Designing a minibinder against Lactobacillus NusB

The target is the transcription antitermination factor NusB from Lactobacillus, possibly just one domain of it: MNQHESRKVAMQAVYLANQELDLSAEDVEAKVVATLNLKQLSAYSKKLVEGVLENREDLQSELTNHLKKGWRLERVSQIVVAIMEVALFEIK

The starting design is a minibinder of 73 residues: QKEFDKAYKKFRKRVLKKSKYPISKKYDTKMRGIYELFMSIVEGEEDKDELYFQFDSLFLSVMVSIVKKDNNN

Predicted starting complex, target first:
């Protein structure tokens, strides 16, 4: 699995996790593996998923600082939020 | 491929223009990878124009901030 595909899988895991906030990282990883019919997550995907989930509050707070005046993170598409959480974690 | 290259080059130019600093190869590589991820995901979405608007605005702001910080410290 190349880096692009690993990022895509990680984004899908983060998207799922943002919909079901009570899931552990282990539960999120198991669900995305089953949903995408994967054998397992790549090491790169696992690093991204776990890193984002461990830092989710800080990442979302940082994203809020970049929103347009009067916007809240709840108004941003959850697809965009998930991509941006992965992006912030990976770039920082 | 041509659409991606055009879109990314335009985005990169906007980051360069607003930050007023060069973009290191490290950040260019990561920025390109994330932009590619976004375009691959949005391809299948009904509301692709709204997703482009939201992503472009947010990622531009983030990258401008990062590039400025990288060049000031």
């Amino acid at each position: 699995m190349n880096q692009h595909e690993s990022r895509k899988v990680a984004m899908q895991a983060v998207y799922l996790a943002n919909q079901e906030l009570d899931l552990s990282a282990e539960d999120v990883e198991a669900k995305v593996v089953a949903t995408l019919n994967l054998k397992q997550l790549s090491a790169y995907s696992k690093k991204l998923v776990e890193g984002v989930l461990e830092n989710r509050e800080d990442l979302q707070s940082e994203l809020t600082n970049h929103l347009k005046k009067g916007w809240r993170l709840e108004r941003v598409s959850q697809i965009v939020v998930a991509i941006m959480e992965v992006a912030l974690f990976e770039i920082k | 491929q041509k659409e991606f290259d055009k879109a990314y080059k335009k985005f990169r130019k906007r980051v360069l223009k607003k930050s007023k600093y060069p973009i290191s190869k490290k950040y260019d590589t990561k920025m390109r990878g994330i932009y590619e991820l976004f375009m691959s995901i949005v391809e299948g979405e009904e509301d692709k124009d709204e997703l482009y608007f939201q992503f472009d605005s947010l990622f531009l702001s983030v990258m401008v901030s990062i590039v400025k910080k990288d060049n000031n410290n």

The site is mostly helical. The binder's second helix runs past target H4, R7, K8, M11, I83 and A87. Its third helix covers target L63, H66, L67, V80 and M84, and both reach target I91. All structures and effects on binding here are a model's plausible estimates, not measurements. Every change is to the binder, and each round starts from the best design so far.

What does S65->Q do, where a serine on the third helix only grazes target H66? The predicted effect is positive, and the change is kept. Glutamine rests against H66, probably because its longer side chain spans a gap that serine leaves open.

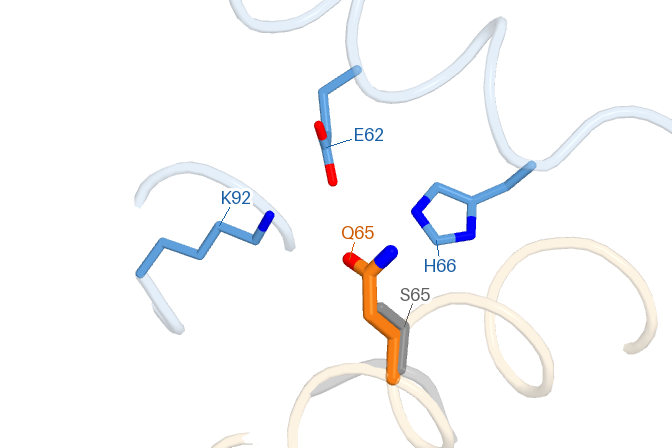
S65->Q beside target E62, H66 and K92, with the old side chain gray, the new one orange and target residues blue. Throughout, dashed lines are the polar contacts of just the one model drawn; only those that persist from model to model count as bonds in the text.

On the second helix, L37 lies against target R7 and K8. How does L37->Y fare? It underperforms in silico. Tyrosine also reaches target M11, I83 and V86 and hydrogen bonds to the backbone of I83, but binder E45, F55 and F59 lose contacts with target I79, V80 and I91, respectively. The rigid ring may gain its own contacts by unseating other parts of the binder.

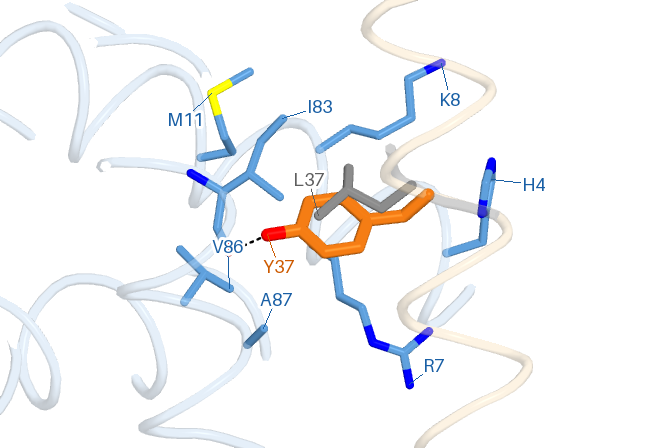
L37->Y with target R7, K8, M11, I83 and V86.

Binder E36 touches target H4, and E45, in a loop, touches target I79. Q54, on the third helix, meets target V76 and V80 and hydrogen bonds to the backbone of target S77. What follows from E36->T, E45->M and Q54->V together? The combination is predicted to be deleterious. T36 hardly reaches H4, M45 still meets I79, and V54 retains only V80. Valine cannot make the side-chain hydrogen bond, a plausible cost, though this round cannot separate the changes.

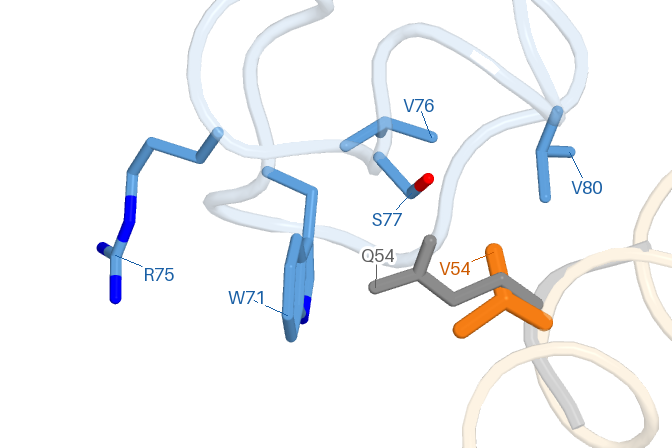
Q54->V with target V76, S77 and V80.

What about reversing a charge with K30->E, where the second-helix lysine touches target I91 and hydrogen bonds to the backbone of target E90? The predicted effect is negative. Glutamate still meets I91, but the hydrogen bond is gone. It cannot donate to a backbone carbonyl as lysine can, and it brings negative charge near the acidic E90, either of which could explain the result.

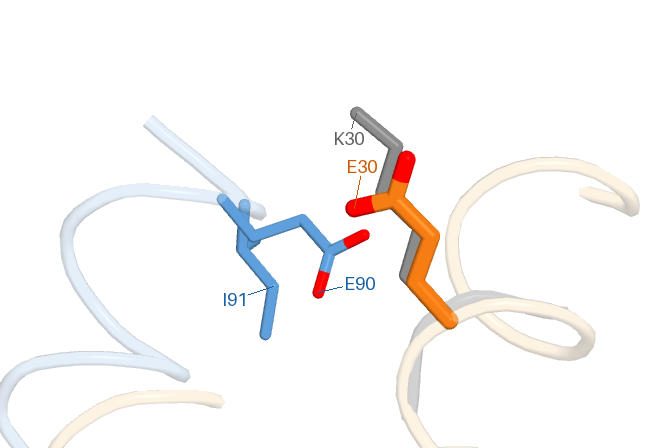
K30->E next to target E90 and I91.

Does trimming the glutamate that leans on target H4 matter, as in E36->A? The change is predicted to be neutral and is not adopted. Alanine makes only glancing contact with H4, so this contact seems to contribute little.

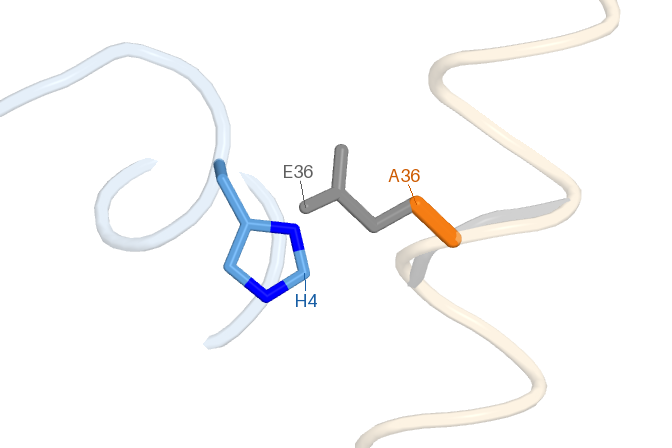
E36->A near target H4.

How does L37->F compare with the leucine that sits on target R7 and K8? The design underperforms in silico. Phenylalanine adds target M11 and I83, while binder F55 leaves target V80 and binder V62 leaves target M84. Tyrosine also weakened the third helix's contacts, which points to the aromatic ring itself more than to the hydroxyl.

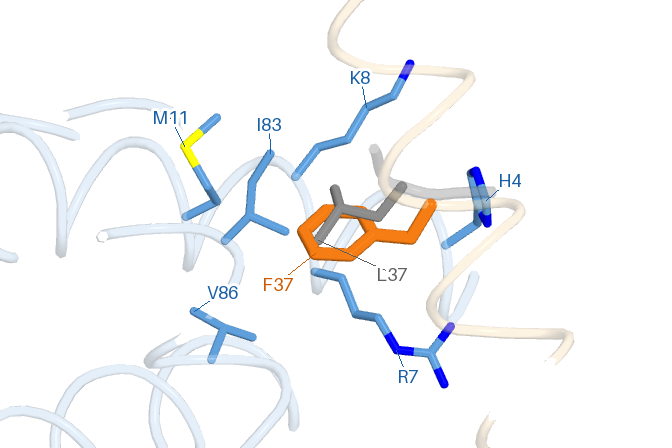
L37->F with target R7, K8, M11 and I83.

L58, in the middle of the third helix, nestles against target H66, L67 and M84. What happens with L58->Y? The predicted effect is strongly negative. Tyrosine keeps those neighbors, adds target L63 and V76, and hydrogen bonds to the backbone of L63. The longer contact list does not explain the outcome, but a large ring with a polar tip may strain this mostly hydrophobic pocket.

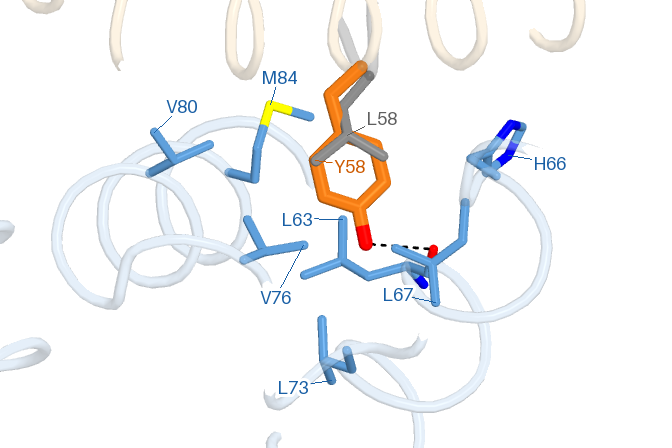
L58->Y among target L63, H66, L67, V76 and M84.

What does Q54->D do, given that the glutamine touches target V76 and V80 and bonds to the backbone of target S77? It makes no clear difference in silico, and Q54 stays. Aspartate preserves these interactions, although binder L58 slips off target L67. A polar group that can accept the backbone hydrogen bond may be enough here.

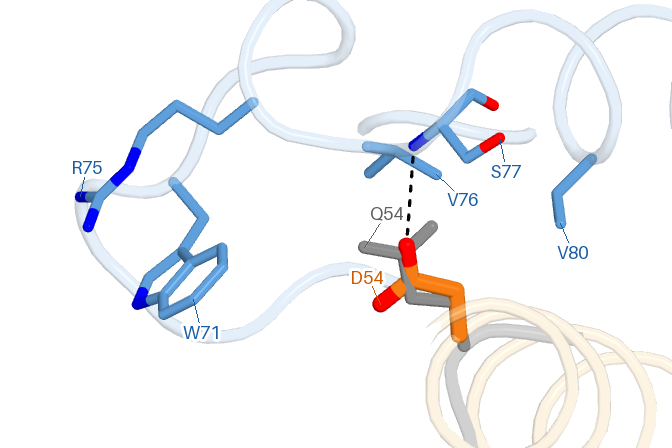
Q54->D with target V76, S77 and V80.

Along the third helix, Q54 holds target V76, S77 and V80, M63 touches target I91, and Q65 touches target H66. What comes of Q54->T, M63->F and Q65->Y? The design underperforms by a wide margin in silico. T54 keeps only V80, the new rings retain their partners, and binder F59 loses I91. The missing S77 hydrogen bond and crowding by the rings are both possible causes, and neither is tested alone.

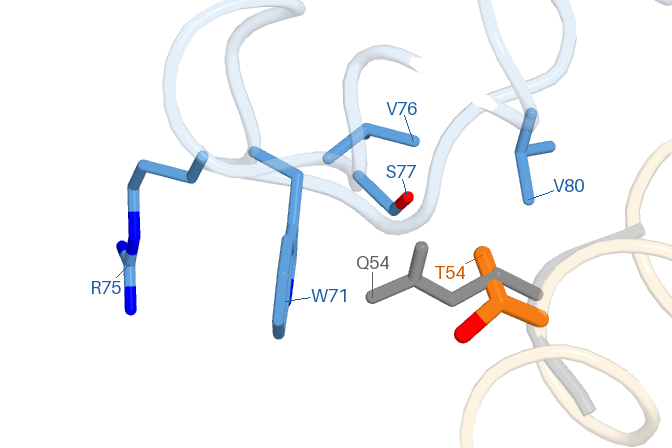
Q54->T with target V76, S77 and V80.

I41, on the second helix, contacts target K8, M11 and I83. What is the effect of the smaller, more polar I41->T? It is predicted to be beneficial and joins Q65 in the best design so far. Threonine keeps M11 and I83 but releases K8, and binder E45 leaves target I79. Meanwhile binder L37 gains M11 and I83, suggesting that less bulk at 41 lets the neighboring leucine settle in.

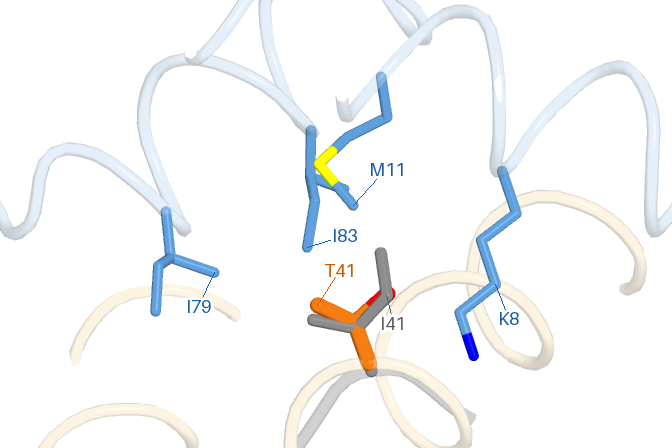
I41->T with target K8, M11 and I83.

Nearby, binder S40 only brushes target H4 and K8. How does S40->D turn out? The prediction is essentially unchanged, so serine remains. Aspartate lies against H4, hydrogen bonds to it and forms a salt bridge with K8. These interactions may do little more than replace ones that the charged groups would make with water.

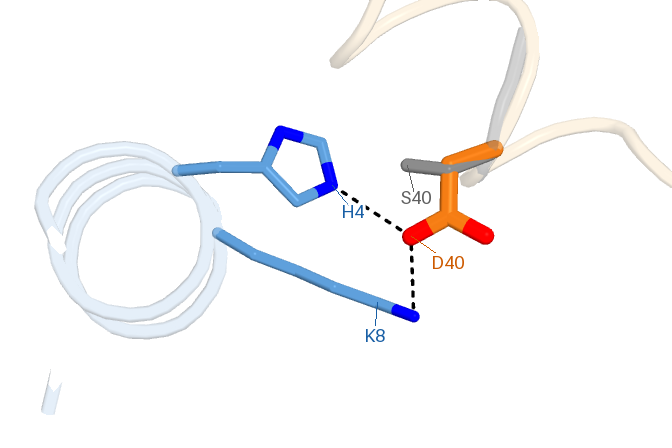
S40->D beside target H4 and K8.

On the second helix, Y27 touches target I91 and T29 has no steady partner, while I66 on the third touches target I91 and K92. What do Y27->L, T29->I and I66->T do together? They outperform the best design so far in silico, and all are carried forward. L27 scarcely reaches I91, I29 has no lasting contact, and T66 keeps only I91. Binder K30 also leaves I91, and binder Q65 loses a hydrogen bond to K92. These contacts do not explain the gain, and no single change can be credited.

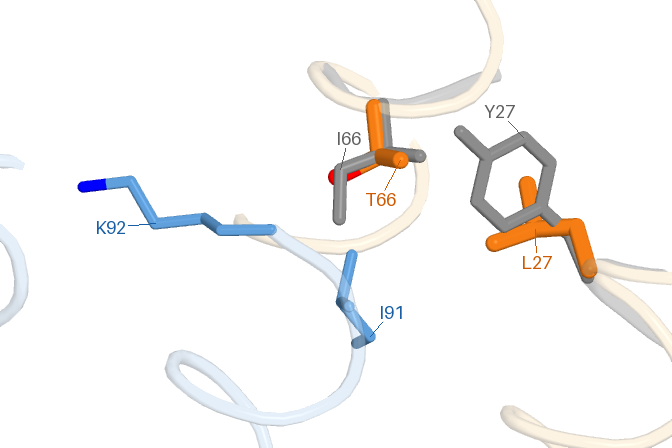
I66->T and Y27->L near target I91 and K92.

Binder L37 now touches target R7, K8, M11 and I83. What does L37->M bring? Its predicted effect is neutral, and leucine is retained. Methionine keeps the same partners and adds target V86. Being hydrophobic and flexible, it can presumably adapt to a space that suits the rigid rings poorly.

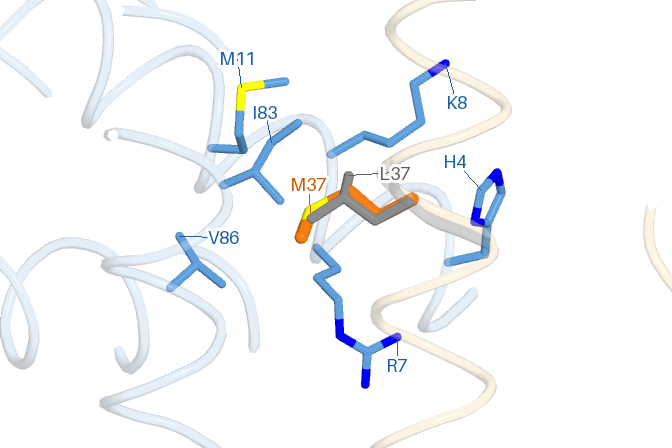
L37->M with target R7, K8, M11, I83 and V86.

Binder F38 rests on target I83, S61 both touches and hydrogen bonds to target H66, and M63 meets target I91. How do F38->I, S61->D and M63->F fare as a set? They are predicted to be strongly deleterious. I38 and F63 keep their partners, D61 keeps the hydrogen bond without the close packing, and binder L51 loses target V80. M63->F has appeared in an earlier large drop, which makes it a suspect, but again it has company.

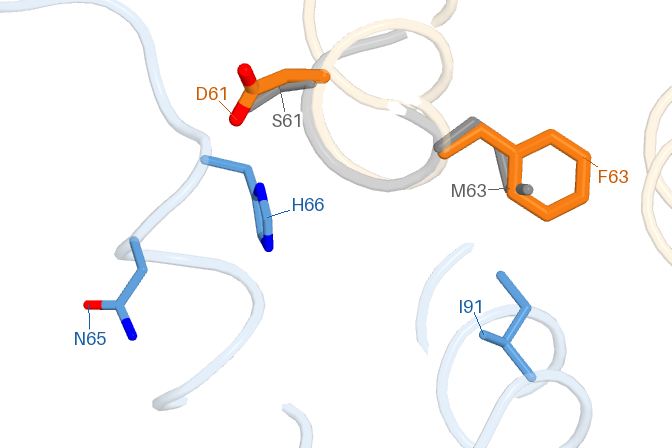
S61->D and M63->F with target H66 and I91.

What if L37->K puts a charge where leucine meets target R7, K8, M11 and I83? The design falls far behind in silico. Lysine stays beside R7 and K8 but loses M11 and I83. It probably pays twice, by giving up hydrophobic contact and by placing a positive charge next to two others.

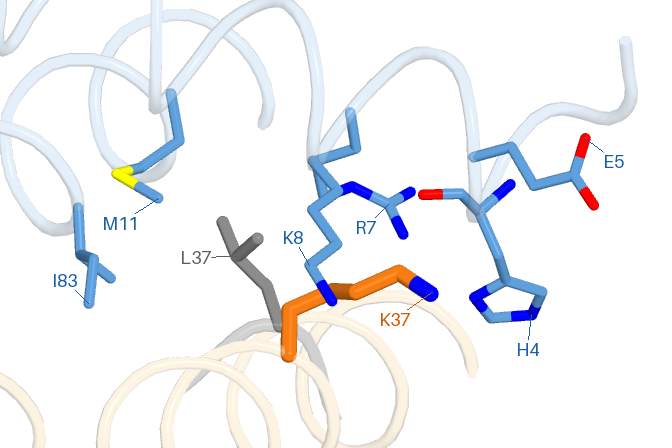
L37->K with target R7, K8, M11 and I83.

Binder K18, on the first helix, has no steady target contact, L27 skims target I91, and L58 sits among target L63, H66, L67 and M84. What results from K18->E, L27->Y and L58->I? The set is predicted to be neutral and is left behind. E18 finds no partner, Y27 regains I91, and I58 trades H66 for target V76. Unless the effects cancel, leucine at 27 is unlikely to be the main source of the earlier combined gain.

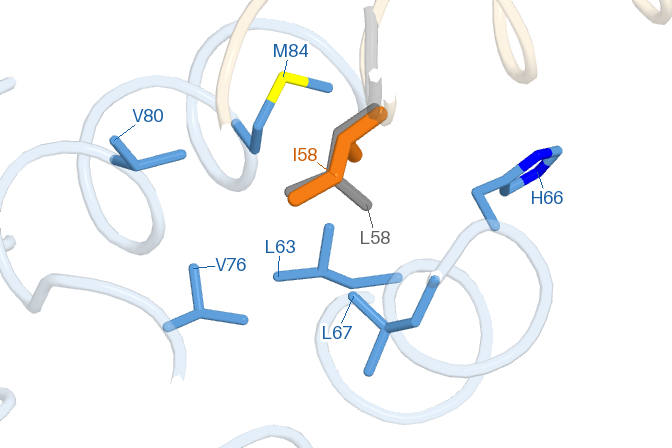
L58->I among target L63, H66, L67, V76 and M84.

What about F38->I, Q54->D and S61->A, where F38 meets target I83, Q54 holds target V76, S77 and V80, and S61 bonds to target H66? The predicted effect is large and negative. I38 still meets I83, A61 touches H66 without a hydrogen bond, and D54 now just grazes V80. Binder L37 also loses target M11, and binder L51 loses V80. Since Q54->D alone was neutral in an earlier design, suspicion falls on positions 38 and 61, or on the combination.

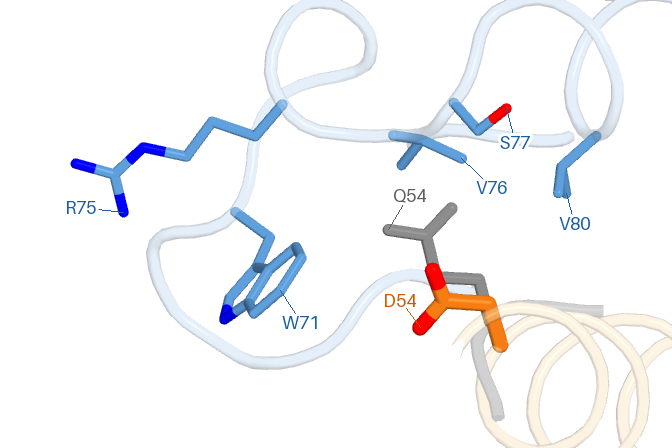
Q54->D near target V76, S77 and V80.

How does L58->I do alone, replacing the leucine that touches target L63, H66, L67 and M84? It performs about as well in silico, and L58 stays. Isoleucine keeps L67 and M84 and exchanges the others for target V76. The pocket appears to accept either shape of a medium-sized aliphatic side chain, unlike tyrosine.

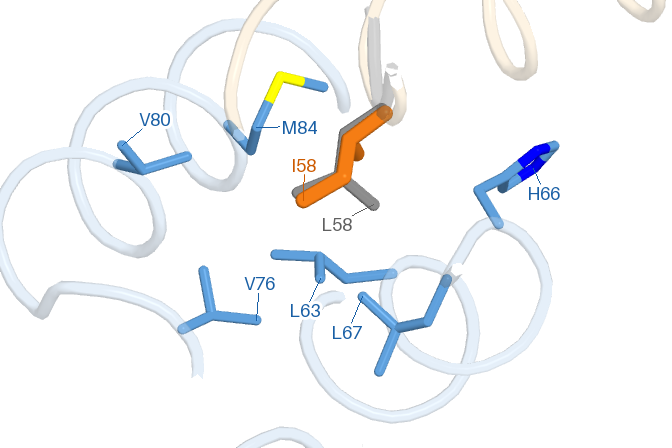
L58->I with target L63, H66, L67, V76 and M84.

Binder E45, in its loop, no longer has a steady target contact. What does E45->M do? It is predicted to be neutral and is not kept. Methionine finds no lasting partner either, which probably accounts for the result. This hints that it was not the main problem when combined with E36->T and Q54->V, although position 45 still touched target I79 then.

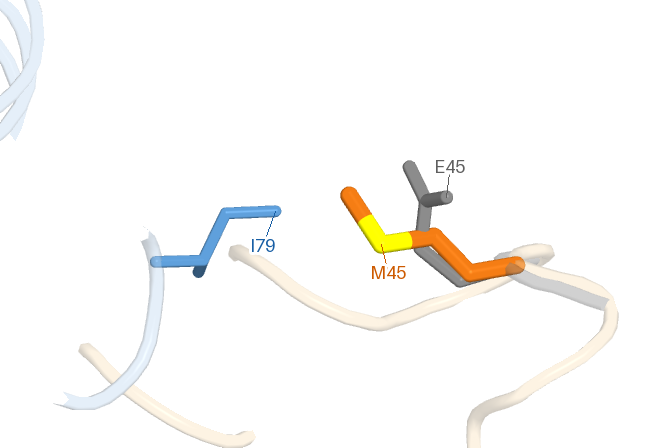
E45->M near target I79.

The best design overall carries Y27->L, T29->I, I41->T, S65->Q and I66->T. It far outperforms the start in silico, and its interface is modelled with confidence. Its sequence is: QKEFDKAYKKFRKRVLKKSKYPISKKLDIKMRGIYELFMSTVEGEEDKDELYFQFDSLFLSVMVQTVKKDNNN

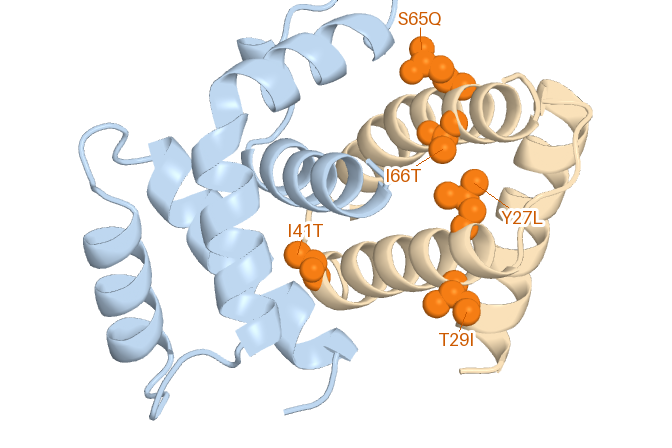
The final complex, with the target pale blue, the binder pale orange and the side chains that differ from the start as orange spheres.

The predictions favor a hydrophobic center of well-matched size. Binder 37 wants leucine or methionine against target R7, K8, M11 and I83, helped by the smaller threonine at 41. Binder 58 wants leucine or isoleucine against target L67 and M84. Binder F38, F55, F59 and V62 complete the cover over target I83, M84 and L88, though none is varied alone.

Around this center, the predictions favor lysine at binder 30 for the backbone of target E90, glutamine at 65 against target H66, and glutamine or aspartate at 54 for the backbone of target S77. F38, S61 and M63 are safest left in place, although the evidence comes only from combined changes. L27, I29 and T66 are supported only as a group, while positions 36, 40 and 45 tolerate the single changes tried. The predictions argue against aromatic rings or lysine at 37, tyrosine at 58 and glutamate at 30, and against assuming that extra contacts make a better fit.